# Mutating a nanobody against a Fusarium CFEM domain protein

The target is the extracellular membrane protein with a CFEM domain from the Fusarium oxysporum species complex.

Target sequence: MQFLSLLVLLAPVASSCGDNTYRCKNPDKSTAEEQAVTTKICSSLGNGYCYCNHRAEWFCDTFGEDINKFKRSCEDQGENWYWVDC

Starting nanobody, numbered sequentially along the chain: QVQLVESGGGLAKPGGSLRLSCVATGTLSNKNVKGWYRQAPGKDRELVAEINALGDPDYADSVKGRFTISRDDAKNAVYLQMSDLKSEDTAVYYCNIRDLRIIGGLKIVDEYWGQGTRVTVSS

Here is the predicted structure of the unmutated complex.
Amino acid sequence: MQFLSLLVLLAPVASSCGDNTYRCKNPDKSTAEEQAVTTKICSSLGNGYCYCNHRAEWFCDTFGEDINKFKRSCEDQGENWYWVDC
Amino acid sequence: QVQLVESGGGLAKPGGSLRLSCVATGTLSNKNVKGWYRQAPGKDRELVAEINALGDPDYADSVKGRFTISRDDAKNAVYLQMSDLKSEDTAVYYCNIRDLRIIGGLKIVDEYWGQGTRVTVSS
């Protein structure tokens, strides 16, 4: 079973990334591990997702107080954790 | 300042091979991700492959099994071995490096791009 099957039933609205879109990154982790962390934080804030074309990765679409909450939550995952914008 | 120098692009026939090289001038931290992106005319730039600081690669589905990324940290270099080339691989290929430095607890991220090297695959 692929993630796509589950997401079709419960998927958030996907869109191209605009302002205030972020993703967690760690140079010592795989892209899948980064995505898992990004998804966990984004879902905990109740935010939607967008696809960042030039980075070929899914980002969290944040607004208001969630902007700084997302960034802080990425960095709080550990020493080499940071965030990038689209 | 870090600059990226790409080489190895050119003309290939379908089924052929090319090897792209990218060498960074200047100093990088030991916490960086190196990669290759490509942009075909009229299309968005897309990730082709990236390789993290531990040497773990990640590939776009369209190139899995045909392309291999590798890095040589002693030379500040990243390579893309392209095999079984197809016409849809025709694009400008860009080297990308994202470097994380931690200075006094402050996380500083710098991202560098090459100027691009053209790959043309045609019969």

All structures here are models, and every effect on binding is computed rather than measured.

## Step 1: A53S

The binder's A53, in CDR2, rests against target P27 and shares a backbone hydrogen bond with it. The predicted affinity conferred by A53S about equals that of the parent, the best design so far, so alanine stays. Serine adds hydrogen bonds to target D28 and the P27 backbone, which may only repay the cost of shedding water.

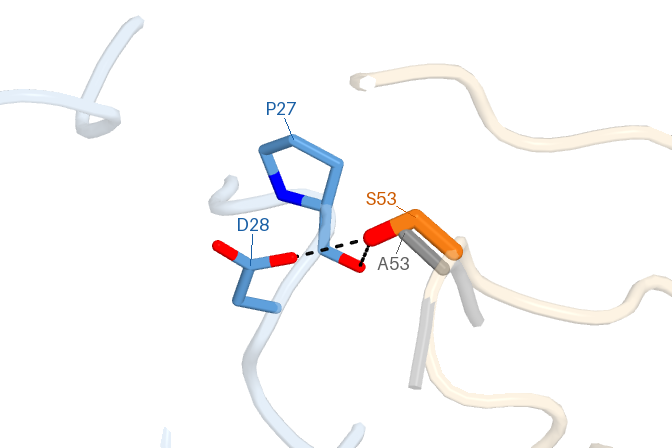
A53S beside target P27 and D28, with the old side chain gray, the new one orange and target residues blue. Only one of the repeated predictions is pictured each time, with dashes for its possible hydrogen bonds; the text goes by what most predictions agree on, which may be fewer bonds.

## Step 2: K31D

In CDR1, K31 lies against target P27, D28 and N80 and forms a salt bridge with D28. K31D likely disfavors complex formation strongly and is dropped. The variant has no reliable modeled pose. Aspartate would face D28 with a like charge, a plausible source of trouble.

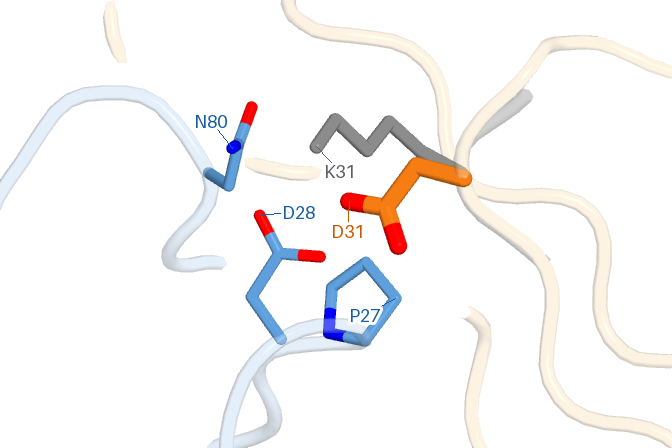
K31D overlaid on the parent's pose, with target P27, D28 and N80.

## Step 3: L54R

The binder's L54, in CDR2, leans on target D28. With L54R present, the hold on the target is predicted to tighten, and this variant becomes the parent. Arginine keeps that contact, hydrogen bonds to the D28 backbone and forms a salt bridge with target E33. A long, positive side chain seems to suit this acidic patch.

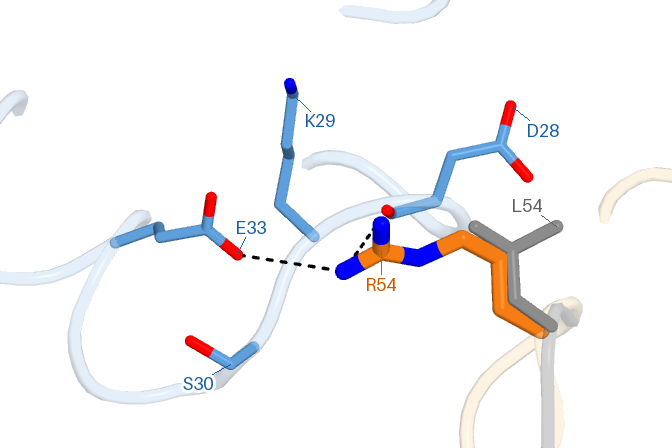
L54R with target D28, K29, S30 and E33.

## Step 4: D56F

The binder's D56, also in CDR2, has no consistent contact with the target. Versus the parent, the D56F variant is probably an equally good binder, and it is not kept. Phenylalanine finds no partner either, which may explain the tie. Elsewhere, binder Y37 loses touch with target H54, and binder R54 loses its hydrogen bond to the target's D28 backbone.

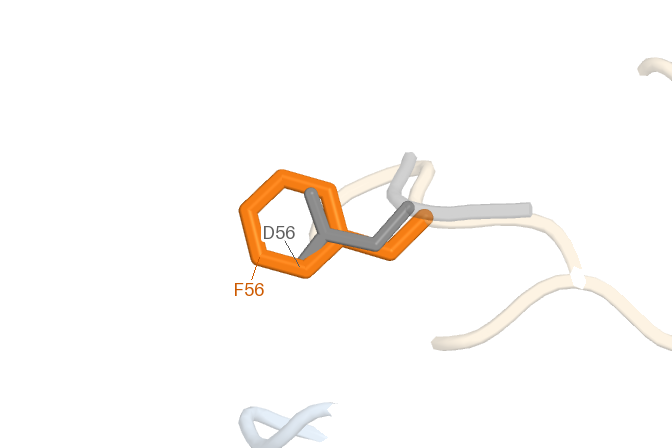
D56F, with no target residue near enough to draw.

## Step 5: N52A

In CDR2, N52 touches target P27 and hydrogen bonds to the backbone of target K29. The predicted affinity conferred by N52A trails the parent's by a wide margin, so asparagine stays. No dependable pose emerges. Alanine's methyl group cannot make that hydrogen bond, and asparagine's particular fit against this loop probably matters too.

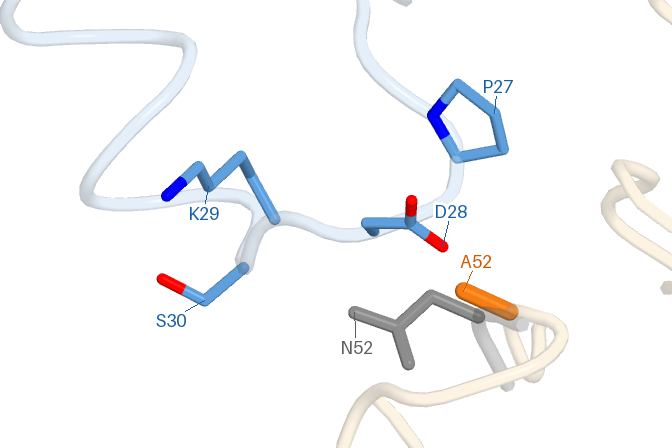
N52A with target P27, D28, K29 and S30.

## Step 6: K107I

In CDR3, K107 lies along target E75 and hydrogen bonds to the backbones of target E75, G78 and W81. K107I likely disfavors complex formation severely and is discarded. The complex cannot be modeled with confidence. Lysine's charged tip appears to anchor in a cluster of backbone carbonyls, to which isoleucine can donate nothing.

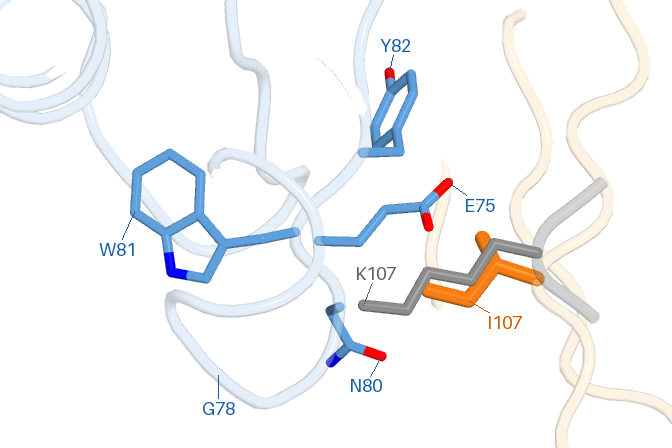
K107I with target E75, G78, N80, W81 and Y82.

## Step 7: N52Y and R54K

Binder N52 meets target P27 and K29, while binder R54 engages target D28 and E33. With both mutations present, the hold is expected to loosen greatly, and neither is kept. The pose is again uncertain. Lysine preserves the charge, so the bulky tyrosine is the likelier cause, given N52A, though the pair cannot be separated.

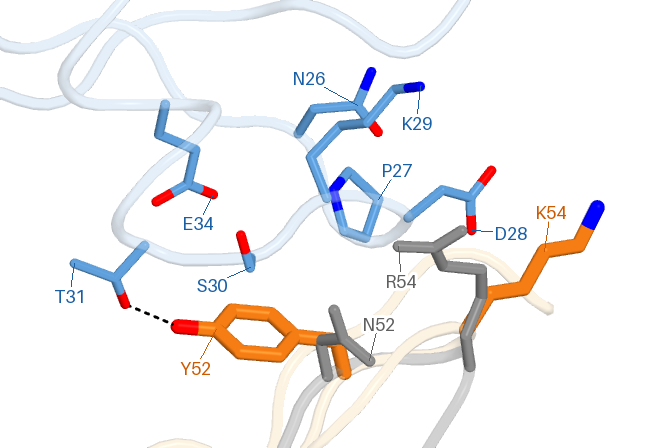
N52Y and R54K with target N26 through T31 and E34.

## Step 8: K31N

Here the binder's K31, which touches target P27, D28 and N80, becomes a neutral amide. Versus the parent, the K31N variant is probably the weaker binder, so lysine remains. Asparagine reaches only P27, and binder Y37 slips off target H54. Together with K31D, this suggests an order of preference beside target D28: positive, then neutral, then negative.

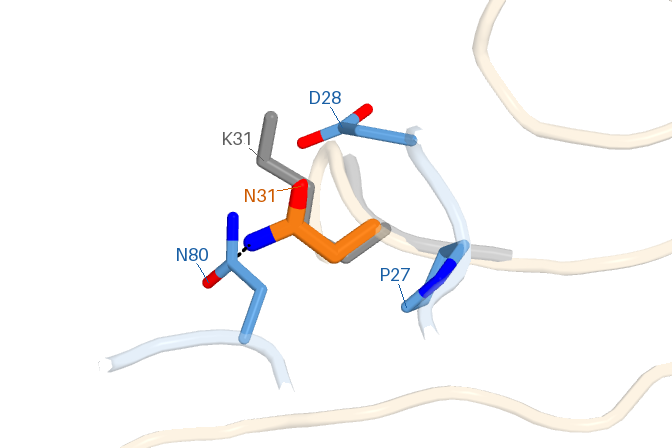
K31N with target P27, D28 and N80.

## Step 9: V33T and D58N

Binder V33, in CDR1, sits against target P27, and binder D58, in CDR2, hydrogen bonds to target T31. The predicted affinity conferred by the pair roughly equals the parent's, and neither is adopted. T33 only grazes P27, N58 rests on T31, and binder R98 gains a hydrogen bond to target Y82. These shifts may be minor or may cancel.

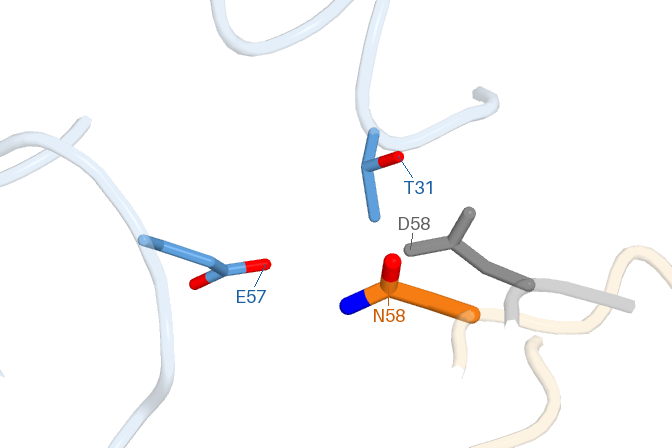
D58N with target T31 and E57.

## Step 10: A53T and D58N

Binder A53 contacts target P27, and binder D58 hydrogen bonds to target T31. Together, A53T and D58N likely favor complex formation, and both enter the parent. Threonine adds hydrogen bonds to target D28 and the P27 backbone, N58 lies against T31, and binder Y37 leaves target H54.

Serine made the same bonds without a gain, so threonine's extra methyl may help, as may removing a negative charge near target E57. Neither mutation is tested alone, so the credit stays with the pair.

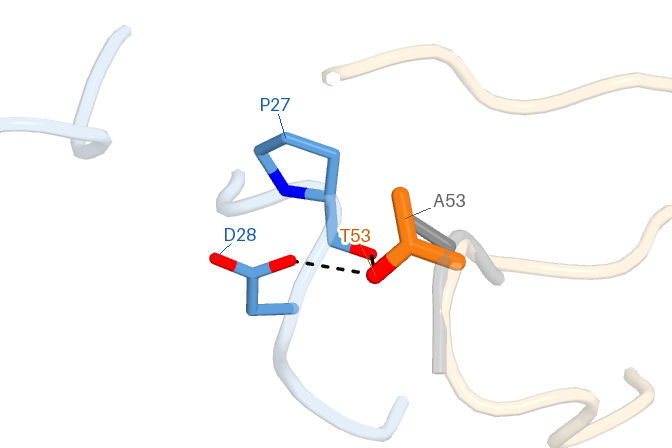
A53T with target P27 and D28.

## Step 11: N52S and K107R

Binder N52 hydrogen bonds to the target's K29 backbone, and binder K107 to the backbones of target E75, G78, E79 and W81. With N52S and K107R, the hold is predicted to loosen sharply, and both are dropped. Arginine reproduces lysine's contacts, but serine only brushes target P27 and K29, and binder R54 now sits near the like charge of K29. Suspicion falls on N52S, without clearing K107R.

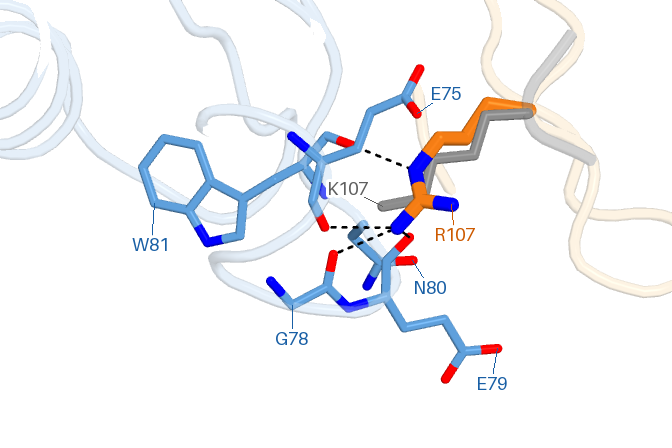
K107R with target E75, G78, E79, N80 and W81.

## Step 12: E50S and N58I

In CDR2, E50 forms a salt bridge with target K25, though it also lies near the negative target E57. Binder N58 touches target T31. Versus the parent, the double mutant is probably the weaker binder and is set aside. Isoleucine still meets T31, but serine has no lasting contact, and binder R54 stops packing against target D28. The lost salt bridge is a reasonable explanation, although N58I may contribute.

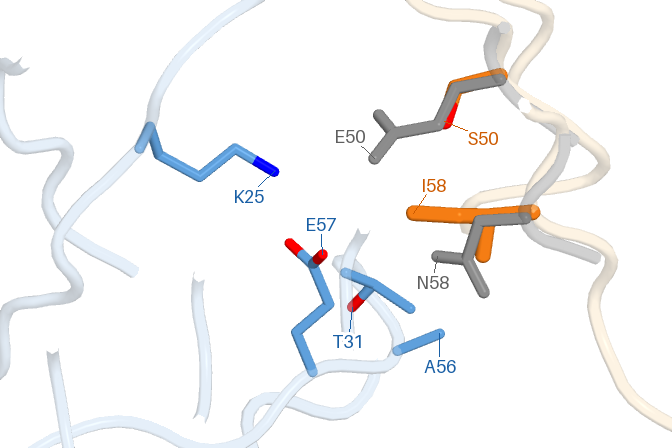
N58I and E50S with target K25, T31, A56 and E57.

## Step 13: N52Q and I102G

Binder N52 bonds to the target's K29 backbone, and I102, in CDR3, rests on target E79. The predicted affinity conferred by this pair falls far below the parent's, so neither is retained.

Glutamine keeps the K29 bond and reaches target P27 and E34, while glycine loses E79. Binder R54 trades its salt bridge with target E33 and its hydrogen bond to D28 for a backbone bond with P27. The longer amide may displace CDR2, and glycine may make CDR3 too flexible.

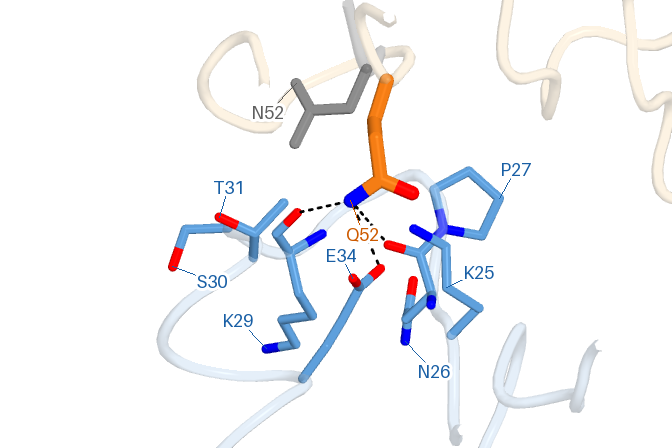
N52Q with target K25, N26, P27, K29, S30, T31 and E34.

## Step 14: N52P and R98K

Binder N52 supplies the hydrogen bond to target K29. In CDR3, R98 lies against target Y82 and V84, close to the positive target K25 and R55. The two mutations likely disfavor complex formation heavily and are rejected.

Proline touches target P27 but loses the K29 bond, and binder R54 again loses its bonds to target D28 and E33. Lysine gives up the packing while staying near R55. Either change could be responsible, though N52P fits the pattern at position 52.

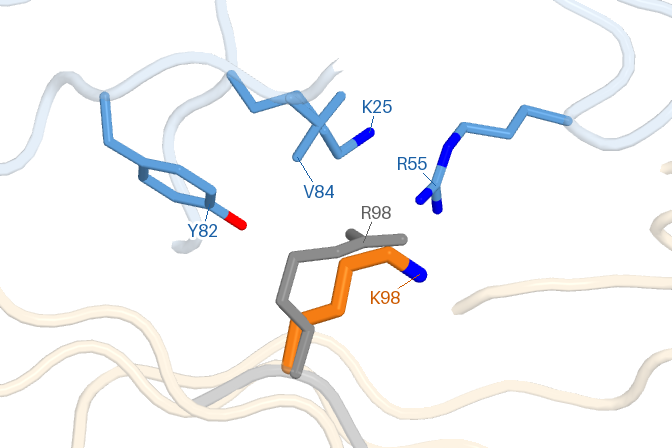
R98K with target K25, R55, Y82 and V84.

## Step 15: R54N and I102F

Binder R54 contacts target D28 and pairs with target E33, while binder I102 touches target E79. With R54N and I102F, the hold is expected to loosen, so the parent stands. Asparagine keeps the D28 backbone bond but loses the salt bridge. Phenylalanine still meets E79, yet binder K107 loses its contacts with target E75. Either loss could outweigh the contacts gained by binder Y37 and R98.

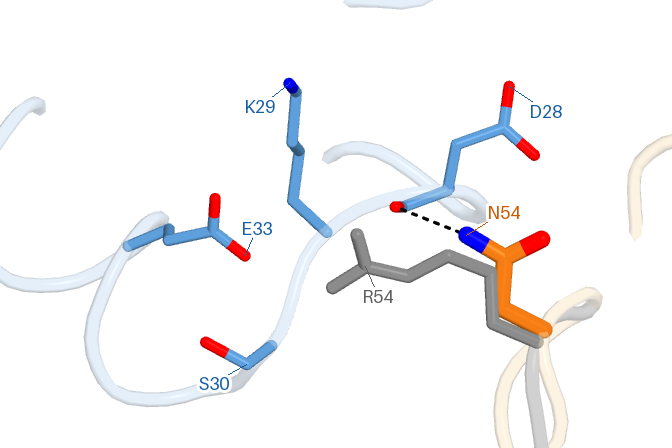
R54N with target D28, K29, S30 and E33.

## Step 16: R98L

The binder's R98 packs against target Y82 and V84, with its charge near target K25 and R55. Versus the parent, the R98L variant is probably the stronger binder, and it is carried forward. Leucine nestles against V84 and K25, and the framework's Y37 and R45 gain contacts with target H54. Removing charge repulsion while keeping nonpolar packing is the likely benefit.

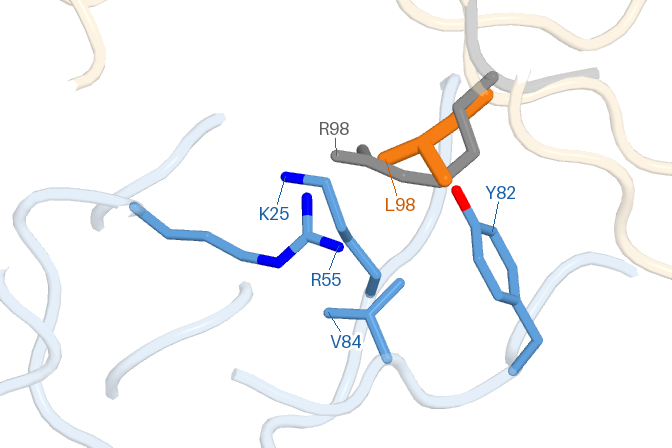
R98L with target K25, R55, Y82 and V84.

## The final design

The best design carries A53T, L54R, D58N and R98L. Its modeled interface is confident, and it is predicted to bind far better than the start.

Final sequence: QVQLVESGGGLAKPGGSLRLSCVATGTLSNKNVKGWYRQAPGKDRELVAEINTRGDPNYADSVKGRFTISRDDAKNAVYLQMSDLKSEDTAVYYCNILDLRIIGGLKIVDEYWGQGTRVTVSS

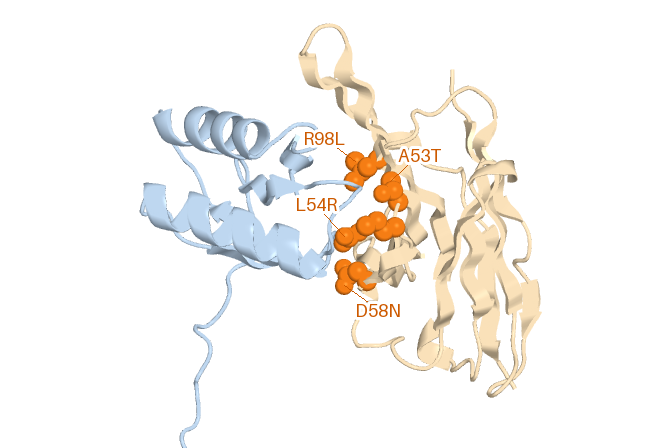
The final complex, with the target pale blue, the binder pale orange and the side chains that differ from the start as orange spheres.

## What this target wants

The predictions favor a binder that grips the target's P27 to K29 loop with CDR1 and CDR2. That means lysine at binder position 31 for target D28, asparagine at 52 for the K29 backbone and arginine at 54 to reach E33. Threonine at 53 and asparagine at 58 are favored as a pair, and glutamate at 50 appears useful opposite target K25.

In CDR3, the models favor lysine at 107 for the target's backbone carbonyls from E75 to W81, and neutral, hydrophobic leucine at 98 against target K25 and V84. Binder L100, I102 and V109 add packing around target E79, N80 and Y82, and the framework meets target H54, though no step isolates these contributions.

The predictions argue against an acid at binder position 31, a positive charge at 98 and a nonpolar residue at 107. They also discourage replacing N52: every variant that does so fares far worse, although only N52A is tested alone.